Mutating a nanobody against a FaeA-like protein from Photorhabdus

The nanobody covered a largely hydrophobic surface of the Photorhabdus FaeA-like protein. Strand residues formed its center, bordered by a helix, a proline-rich stretch and a short acidic loop.

Target sequence: MENRKDSTQPSQTDQVLNVISKLCTVRKMQVAPPPESWPSTRDVAEQCNFTIYKARYLLLKLANKGLVMVTPSPVKNSLRWYISEDKIKPI

Starting nanobody sequence: QVQLVESGGGMVQPGGSLRLSCAASGFTFSDYQMSWVRRAPGKGPEWVSVINGDGSISSYADSVEGRFTISRDNAKNTLYLQMNSLKPEDTALYYCARLIVTDDGPSWYWGQGTQVTVSS

Modelled complex:
Amino acid sequence: MENRKDSTQPSQTDQVLNVISKLCTVRKMQVAPPPESWPSTRDVAEQCNFTIYKARYLLLKLANKGLVMVTPSPVKNSLRWYISEDKIKPI
Amino acid sequence: QVQLVESGGGMVQPGGSLRLSCAASGFTFSDYQMSWVRRAPGKGPEWVSVINGDGSISSYADSVEGRFTISRDNAKNTLYLQMNSLKPEDTALYYCARLIVTDDGPSWYWGQGTQVTVSS
């Protein structure tokens, strides 16, 4: 039981953070692009090699911590996600 | 105990300007993504703008891009929407919304709204 908590959650959320940061950083803008162009759950899942369900779960955890923004409702039939740089620190 | 109280709505002629305010209390305002959502007569809710916790990143729906500006003052726990070049199509009840993320997905908490009417 404890083994799954320790090894899975921190590295997988960091992997998702890195992926969404890269997907957002490619645009390199002070004003975020329109939400239609924000990464979808599928974009993140594909880059992380996770299922859509796992990517959604991890993205929701990150959004709950304020590390990722999410659209309040679907845009182009999917929730859209964007990195929130105010809580991201380089190590 | 969370409260979001919108104000600053009113009647204005096309081409006019209004500034909406949202006073927040009962939570740590700077920790939360905030948004403005509007509901026009006979229509469903339409997302207008979003802003992140420290205000460094914002985005807009295509229909308001270039005319509306979202901002926040975290020292005053207040969210703003500056609306310029208003059109009759902007007539709606405008809500300040705090994003809430649960295990079931994103949800939102919003207030009673403030009415904006652009005369035709």

All structures and effects on binding were computed, not measured. Residues are numbered sequentially along each chain, without an antibody numbering scheme. Each variant was made from, and compared with, the best design so far, called the working design.

The first variant carried D54->S in CDR2, where the aspartate lay near the like charge of target D86. Relative to the start, predicted binding improved. The serine hydrogen-bonded to target D86 through both backbone and side chain, probably replacing repulsion with attraction. This variant became the working design.

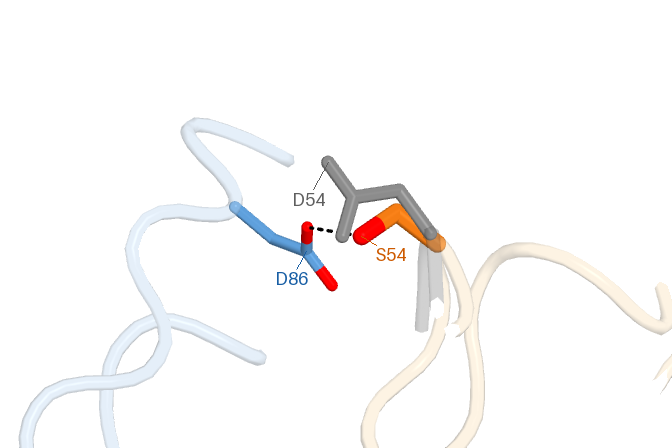
D54->S beside target D86, with the old side chain in gray, the new one in orange and the target in blue. Throughout, dashed lines are the polar contacts of just the one model drawn; a bond that most other predictions lack is treated as absent in the text.

The next variant combined Q33->M in CDR1, N52->R in CDR2 and G105->F in CDR3. Binder Q33 and N52 had rested on target M69 and hydrogen-bonded to target V70 and S84, respectively, while the glycine grazed target R56 and L60. Swapping in all three gave a far weaker predicted binder, which could not be placed reliably on the target. Lost hydrogen bonds or added bulk may have been responsible, but no single mutation could be blamed.

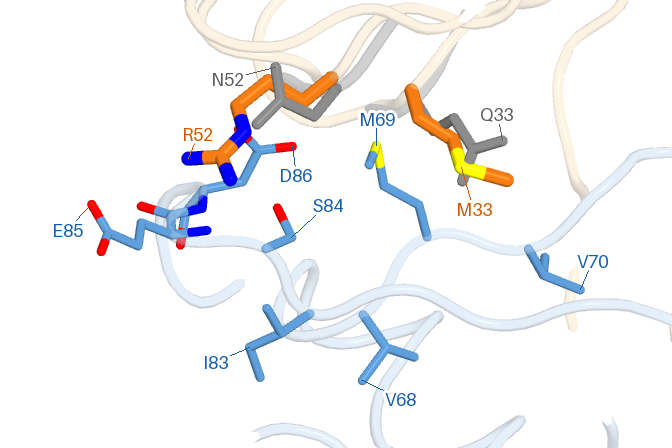
N52->R and Q33->M near target M69, V70, S84 and D86.

S35->F enlarged a CDR1 residue that only just reached target P72. After this mutation, the computed affinity was about the same, and serine stayed. The phenylalanine lay against target P72, while binder V50 traded that proline for target W38, suggesting that packing was redistributed with little net gain.

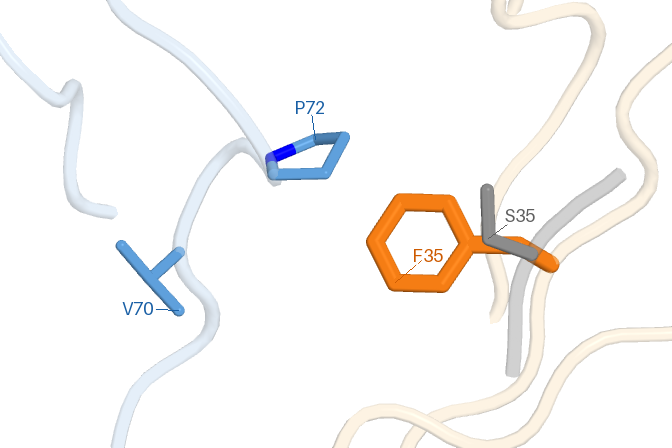
S35->F beside target V70 and P72.

S56->T added a methyl group to a CDR2 residue in faint contact with target S84 and D86. It was predicted to be roughly neutral for binding and was not kept. The threonine also brushed target M29 and Q30, but apparently remained too peripheral to matter.

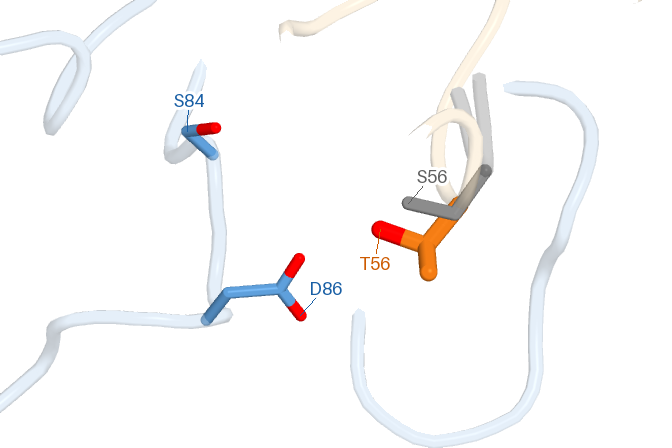
S56->T beside target S84 and D86.

P106->I replaced a CDR3 proline seated on target V70 and L79. According to the model, it probably enhanced recognition of the target. Isoleucine kept both contacts and added target P72, although binder I57 lost its contact with target E85. Fuller coverage of the hydrophobic patch was a plausible reason, and the mutation entered the working design.

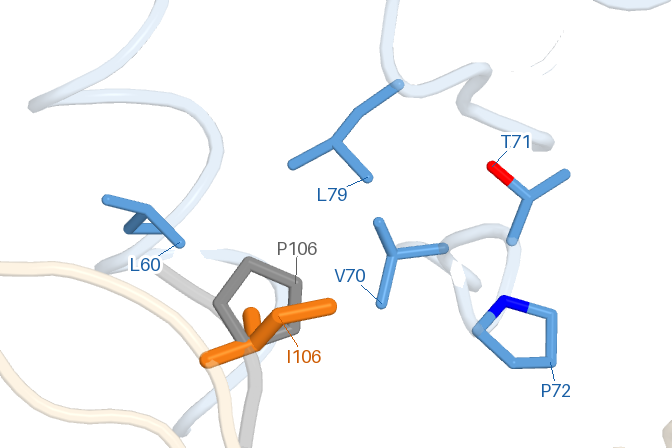
P106->I among target V70, P72 and L79.

S58->L in CDR2 was then combined with I106->Y and W108->Y in CDR3. The serine had grazed target A32, the isoleucine had covered target V70, P72 and L79, and the tryptophan had lain on target P72 and hydrogen-bonded to its backbone. Modelled binding deteriorated, and the variant was set aside. The leucine formed backbone hydrogen bonds with target Q30 and A32 and touched Q30 and V31. However, binder Y106 kept only target L79, Y108 lacked the tryptophan's hydrogen bond, and D104 lost its backbone bond to target R56. The CDR3 losses may have outweighed the CDR2 gains.

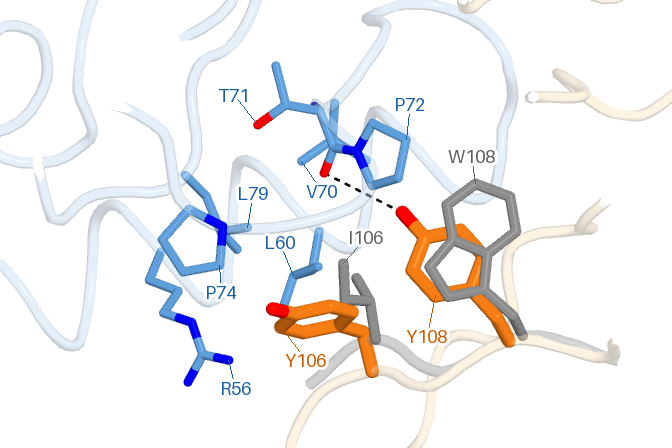
I106->Y and W108->Y near target R56, V70, P72 and L79.

S35->E put an acid in place of the serine at the edge of target P72. The swap was expected to leave a weaker binder and was dropped. The glutamate met target P72, while binder V50 lost target M69 and P72 and gained W38. Since the larger phenylalanine had been tolerated, charge beside a nonpolar surface was a likelier cause than size.

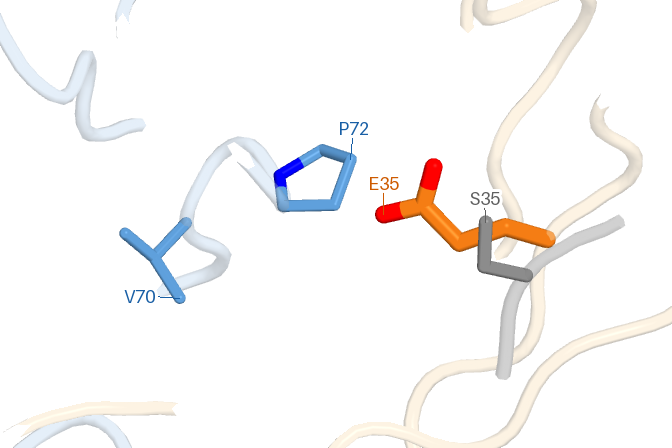
S35->E beside target V70 and P72.

Q33->L altered the CDR1 glutamine that lay on target M69 and hydrogen-bonded to the backbone of target V70. Afterward the predicted affinity was lower, so glutamine was retained. Leucine still touched target M69, but its side chain could not form the hydrogen bond, which probably mattered. The contacts of binder I57 with target Y82 and binder D104 with target R56 also disappeared.

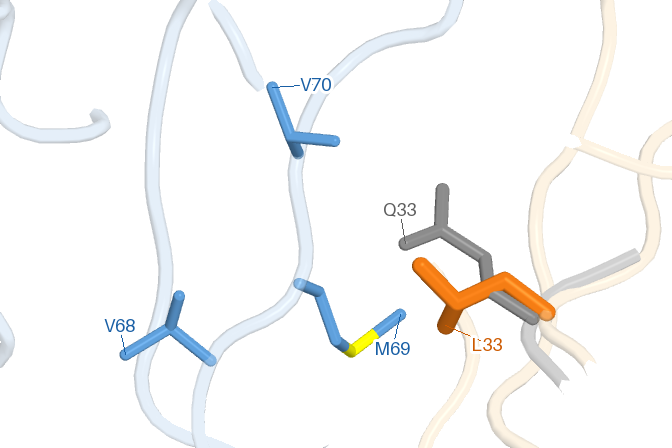
Q33->L beside target V68, M69 and V70.

Another variant combined S58->T, I106->P and W108->E. In the working design, the serine scarcely reached target A32, the isoleucine spanned target V70, P72 and L79, and the tryptophan held target P72 by packing and a hydrogen bond. Together the mutations were predicted to benefit binding, and all three were carried forward. The threonine paired its backbone with target Q30 and A32 and bonded through its hydroxyl to the Q30 backbone. The restored proline kept the isoleucine's partners, the glutamate still touched target P72, and binder V101 gained a backbone hydrogen bond to target N64. Firmer pairing along CDR2 may have helped, but no mutation's share was isolated.

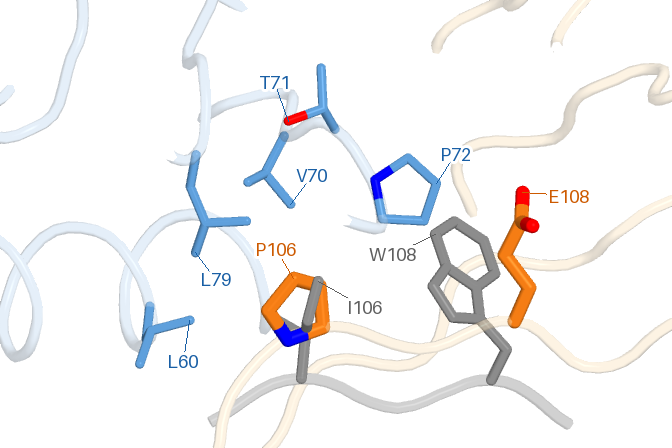
I106->P and W108->E near target V70, P72 and L79.

P106->L exchanged the proline, now resting on target V70, P72 and L79, for a longer side chain. The model indicated greatly impaired recognition, and proline stayed. Leucine kept those contacts and added target L60, but the hydrogen bonds from the binder's T58 hydroxyl to target Q30 and from its V101 to target N64 were lost. Fitting leucine may have disturbed the wider interface. The earlier isoleucine differed both in its branching and in the surrounding sequence.

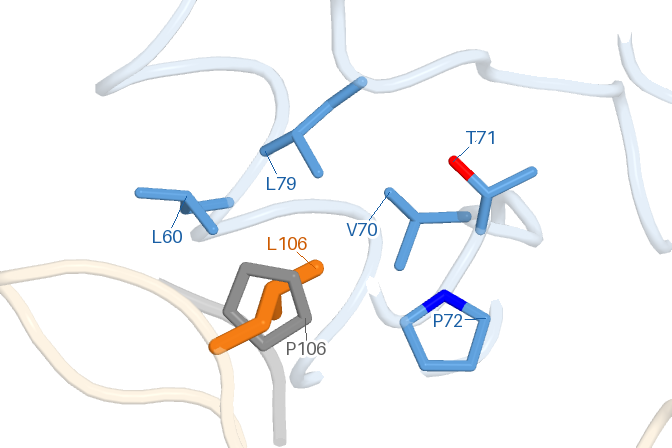
P106->L among target L60, V70, P72 and L79.

S54->R introduced a positive charge where serine hydrogen-bonded to target D86. Relative to the working design, computed binding was essentially unchanged, and serine remained. Arginine formed a salt bridge with target E85, but the bonds to target D86 from this position and from binder N52 disappeared. The changes appeared to cancel, suggesting that avoiding a negative charge mattered most here.

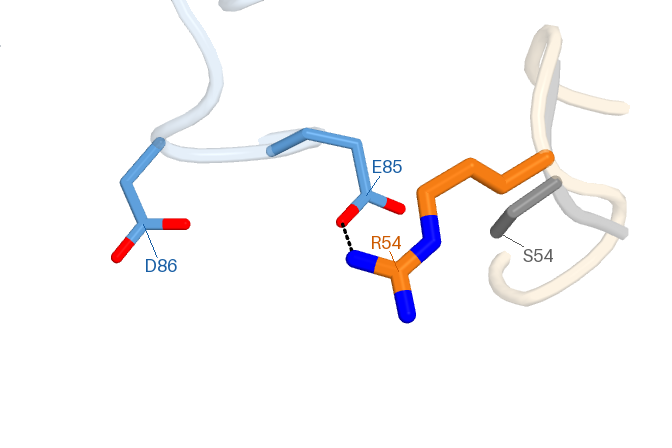
S54->R beside target E85 and D86.

V101->R replaced the CDR3 valine nestled against L60, A63 and N64 of the target helix. Swapping in arginine left a much weaker binder in the prediction, and it was rejected. Arginine touched only target N64 and lost the backbone hydrogen bond to it. A long, charged side chain probably could not reproduce the valine's compact hydrophobic fit.

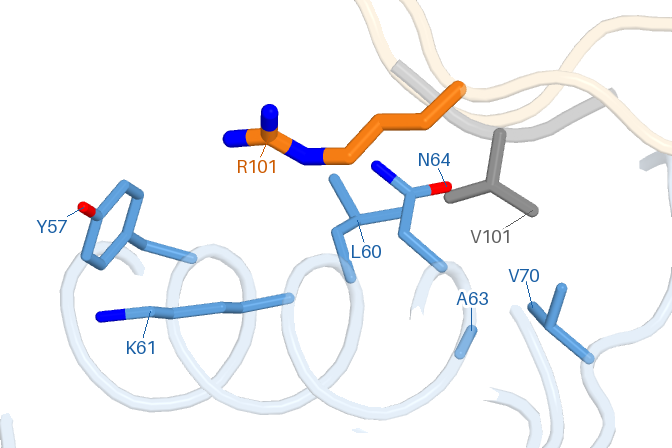
V101->R near target L60, A63 and N64.

P106->Y substituted an aromatic ring for the proline on target V70, P72 and L79. After this mutation, the modelled affinity was far lower, and the working design stood. Tyrosine hydrogen-bonded to the backbone of target P72 but lost target V70. Binder T58 and V101 gave up the same bonds as with leucine, again suggesting a poor fit.

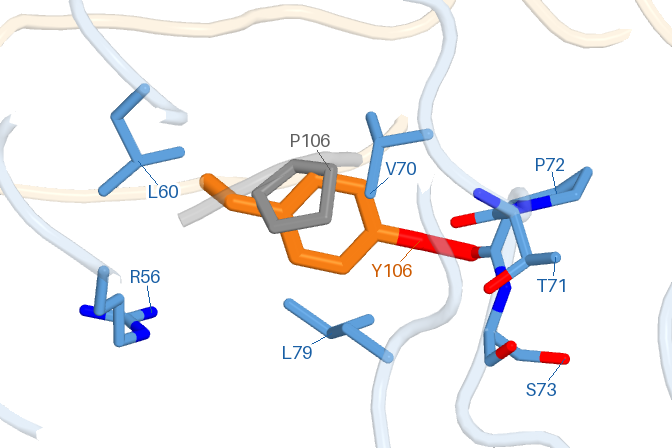
P106->Y among target V70, P72 and L79.

P106->F placed a ring without the hydroxyl at the same proline, over target V70, P72 and L79. It was predicted to be strongly detrimental to binding and was discarded. Phenylalanine preserved the local contacts and reached target L60, yet binder V50, S59 and Y60 lost interactions with target W38, P33 and V31, respectively. Bulk here seemed to unsettle the CDR2 side of the interface.

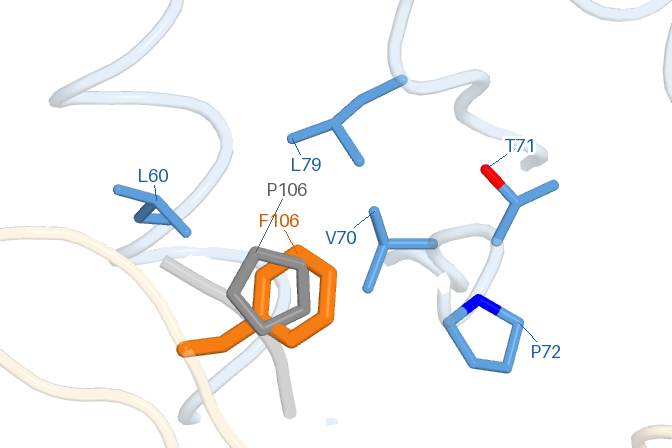
P106->F among target L60, V70, P72 and L79.

T102->L changed a CDR3 threonine that lightly brushed target L60. In the model, recognition was probably severely impaired, so threonine was kept. The nanobody shifted on the target, with leucine lying against target P72 and pairing with its backbone, while binder T58 lost its hydrogen bonds to target Q30. The new contact apparently came at the expense of CDR2 pairing.

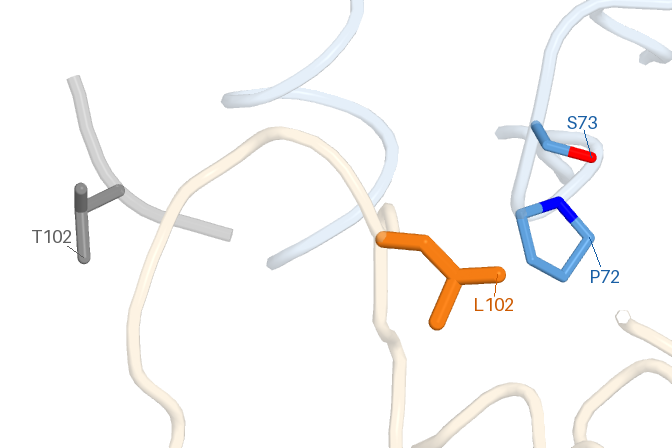
T102->L near target P72 and S73, with the old binder laid onto the new pose.

I57->F enlarged the CDR2 isoleucine that sat against target M69, Y82 and E85. Predicted binding deteriorated sharply, and the mutation was not adopted. Phenylalanine retained target M69 and Y82 but lost E85, and the binder's T58 hydroxyl and V101 backbone lost their bonds to the target. The ring was probably too large for the site.

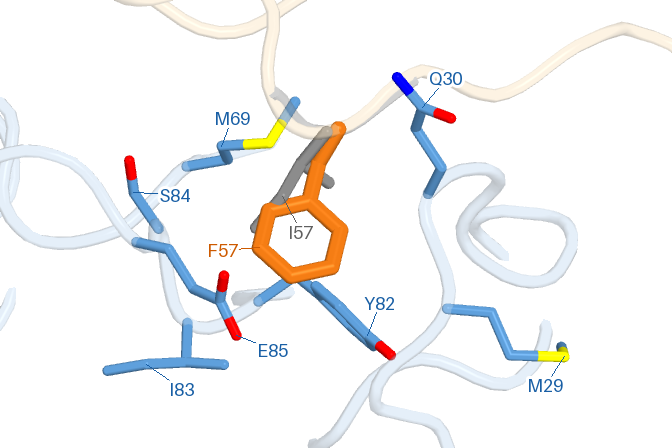
I57->F among target Q30, M69, Y82 and E85.

The best design overall was the one produced by S58->T, I106->P and W108->E. It differed from the start by D54->S, S58->T and W108->E, and was predicted to bind far better, with a confidently modelled interface.

Final nanobody sequence: QVQLVESGGGMVQPGGSLRLSCAASGFTFSDYQMSWVRRAPGKGPEWVSVINGSGSITSYADSVEGRFTISRDNAKNTLYLQMNSLKPEDTALYYCARLIVTDDGPSEYWGQGTQVTVSS

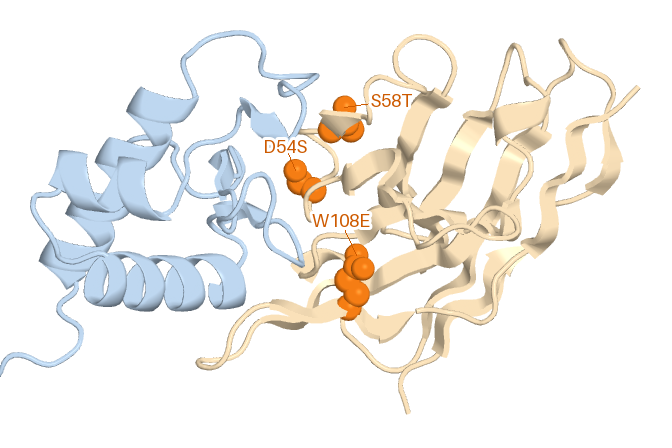
The final complex, with the target in pale blue, the binder in pale orange and side chains that differ from the start as orange spheres.

For this target, the predictions favored compact hydrophobic side chains framed by hydrogen bonds. Binder V50 and I57 covered target M69, binder L99 and P106 covered target V70 and P72, and binder V101 fitted against the helix. Position 106 suited proline or, in the earlier sequence, isoleucine. The favored polar residues on the binder were glutamine at 33, reaching the target backbone, and a non-acidic residue at 54, which joined N52 in facing the acidic loop. Binder T58 paired with target Q30 and A32, although it and binder E108 were favored only as part of a combination. The changes to avoid in the binder were acids at 35 or 54, leucine at 33 or 102, arginine at 101, phenylalanine at 57, and leucine or aromatic rings at 106.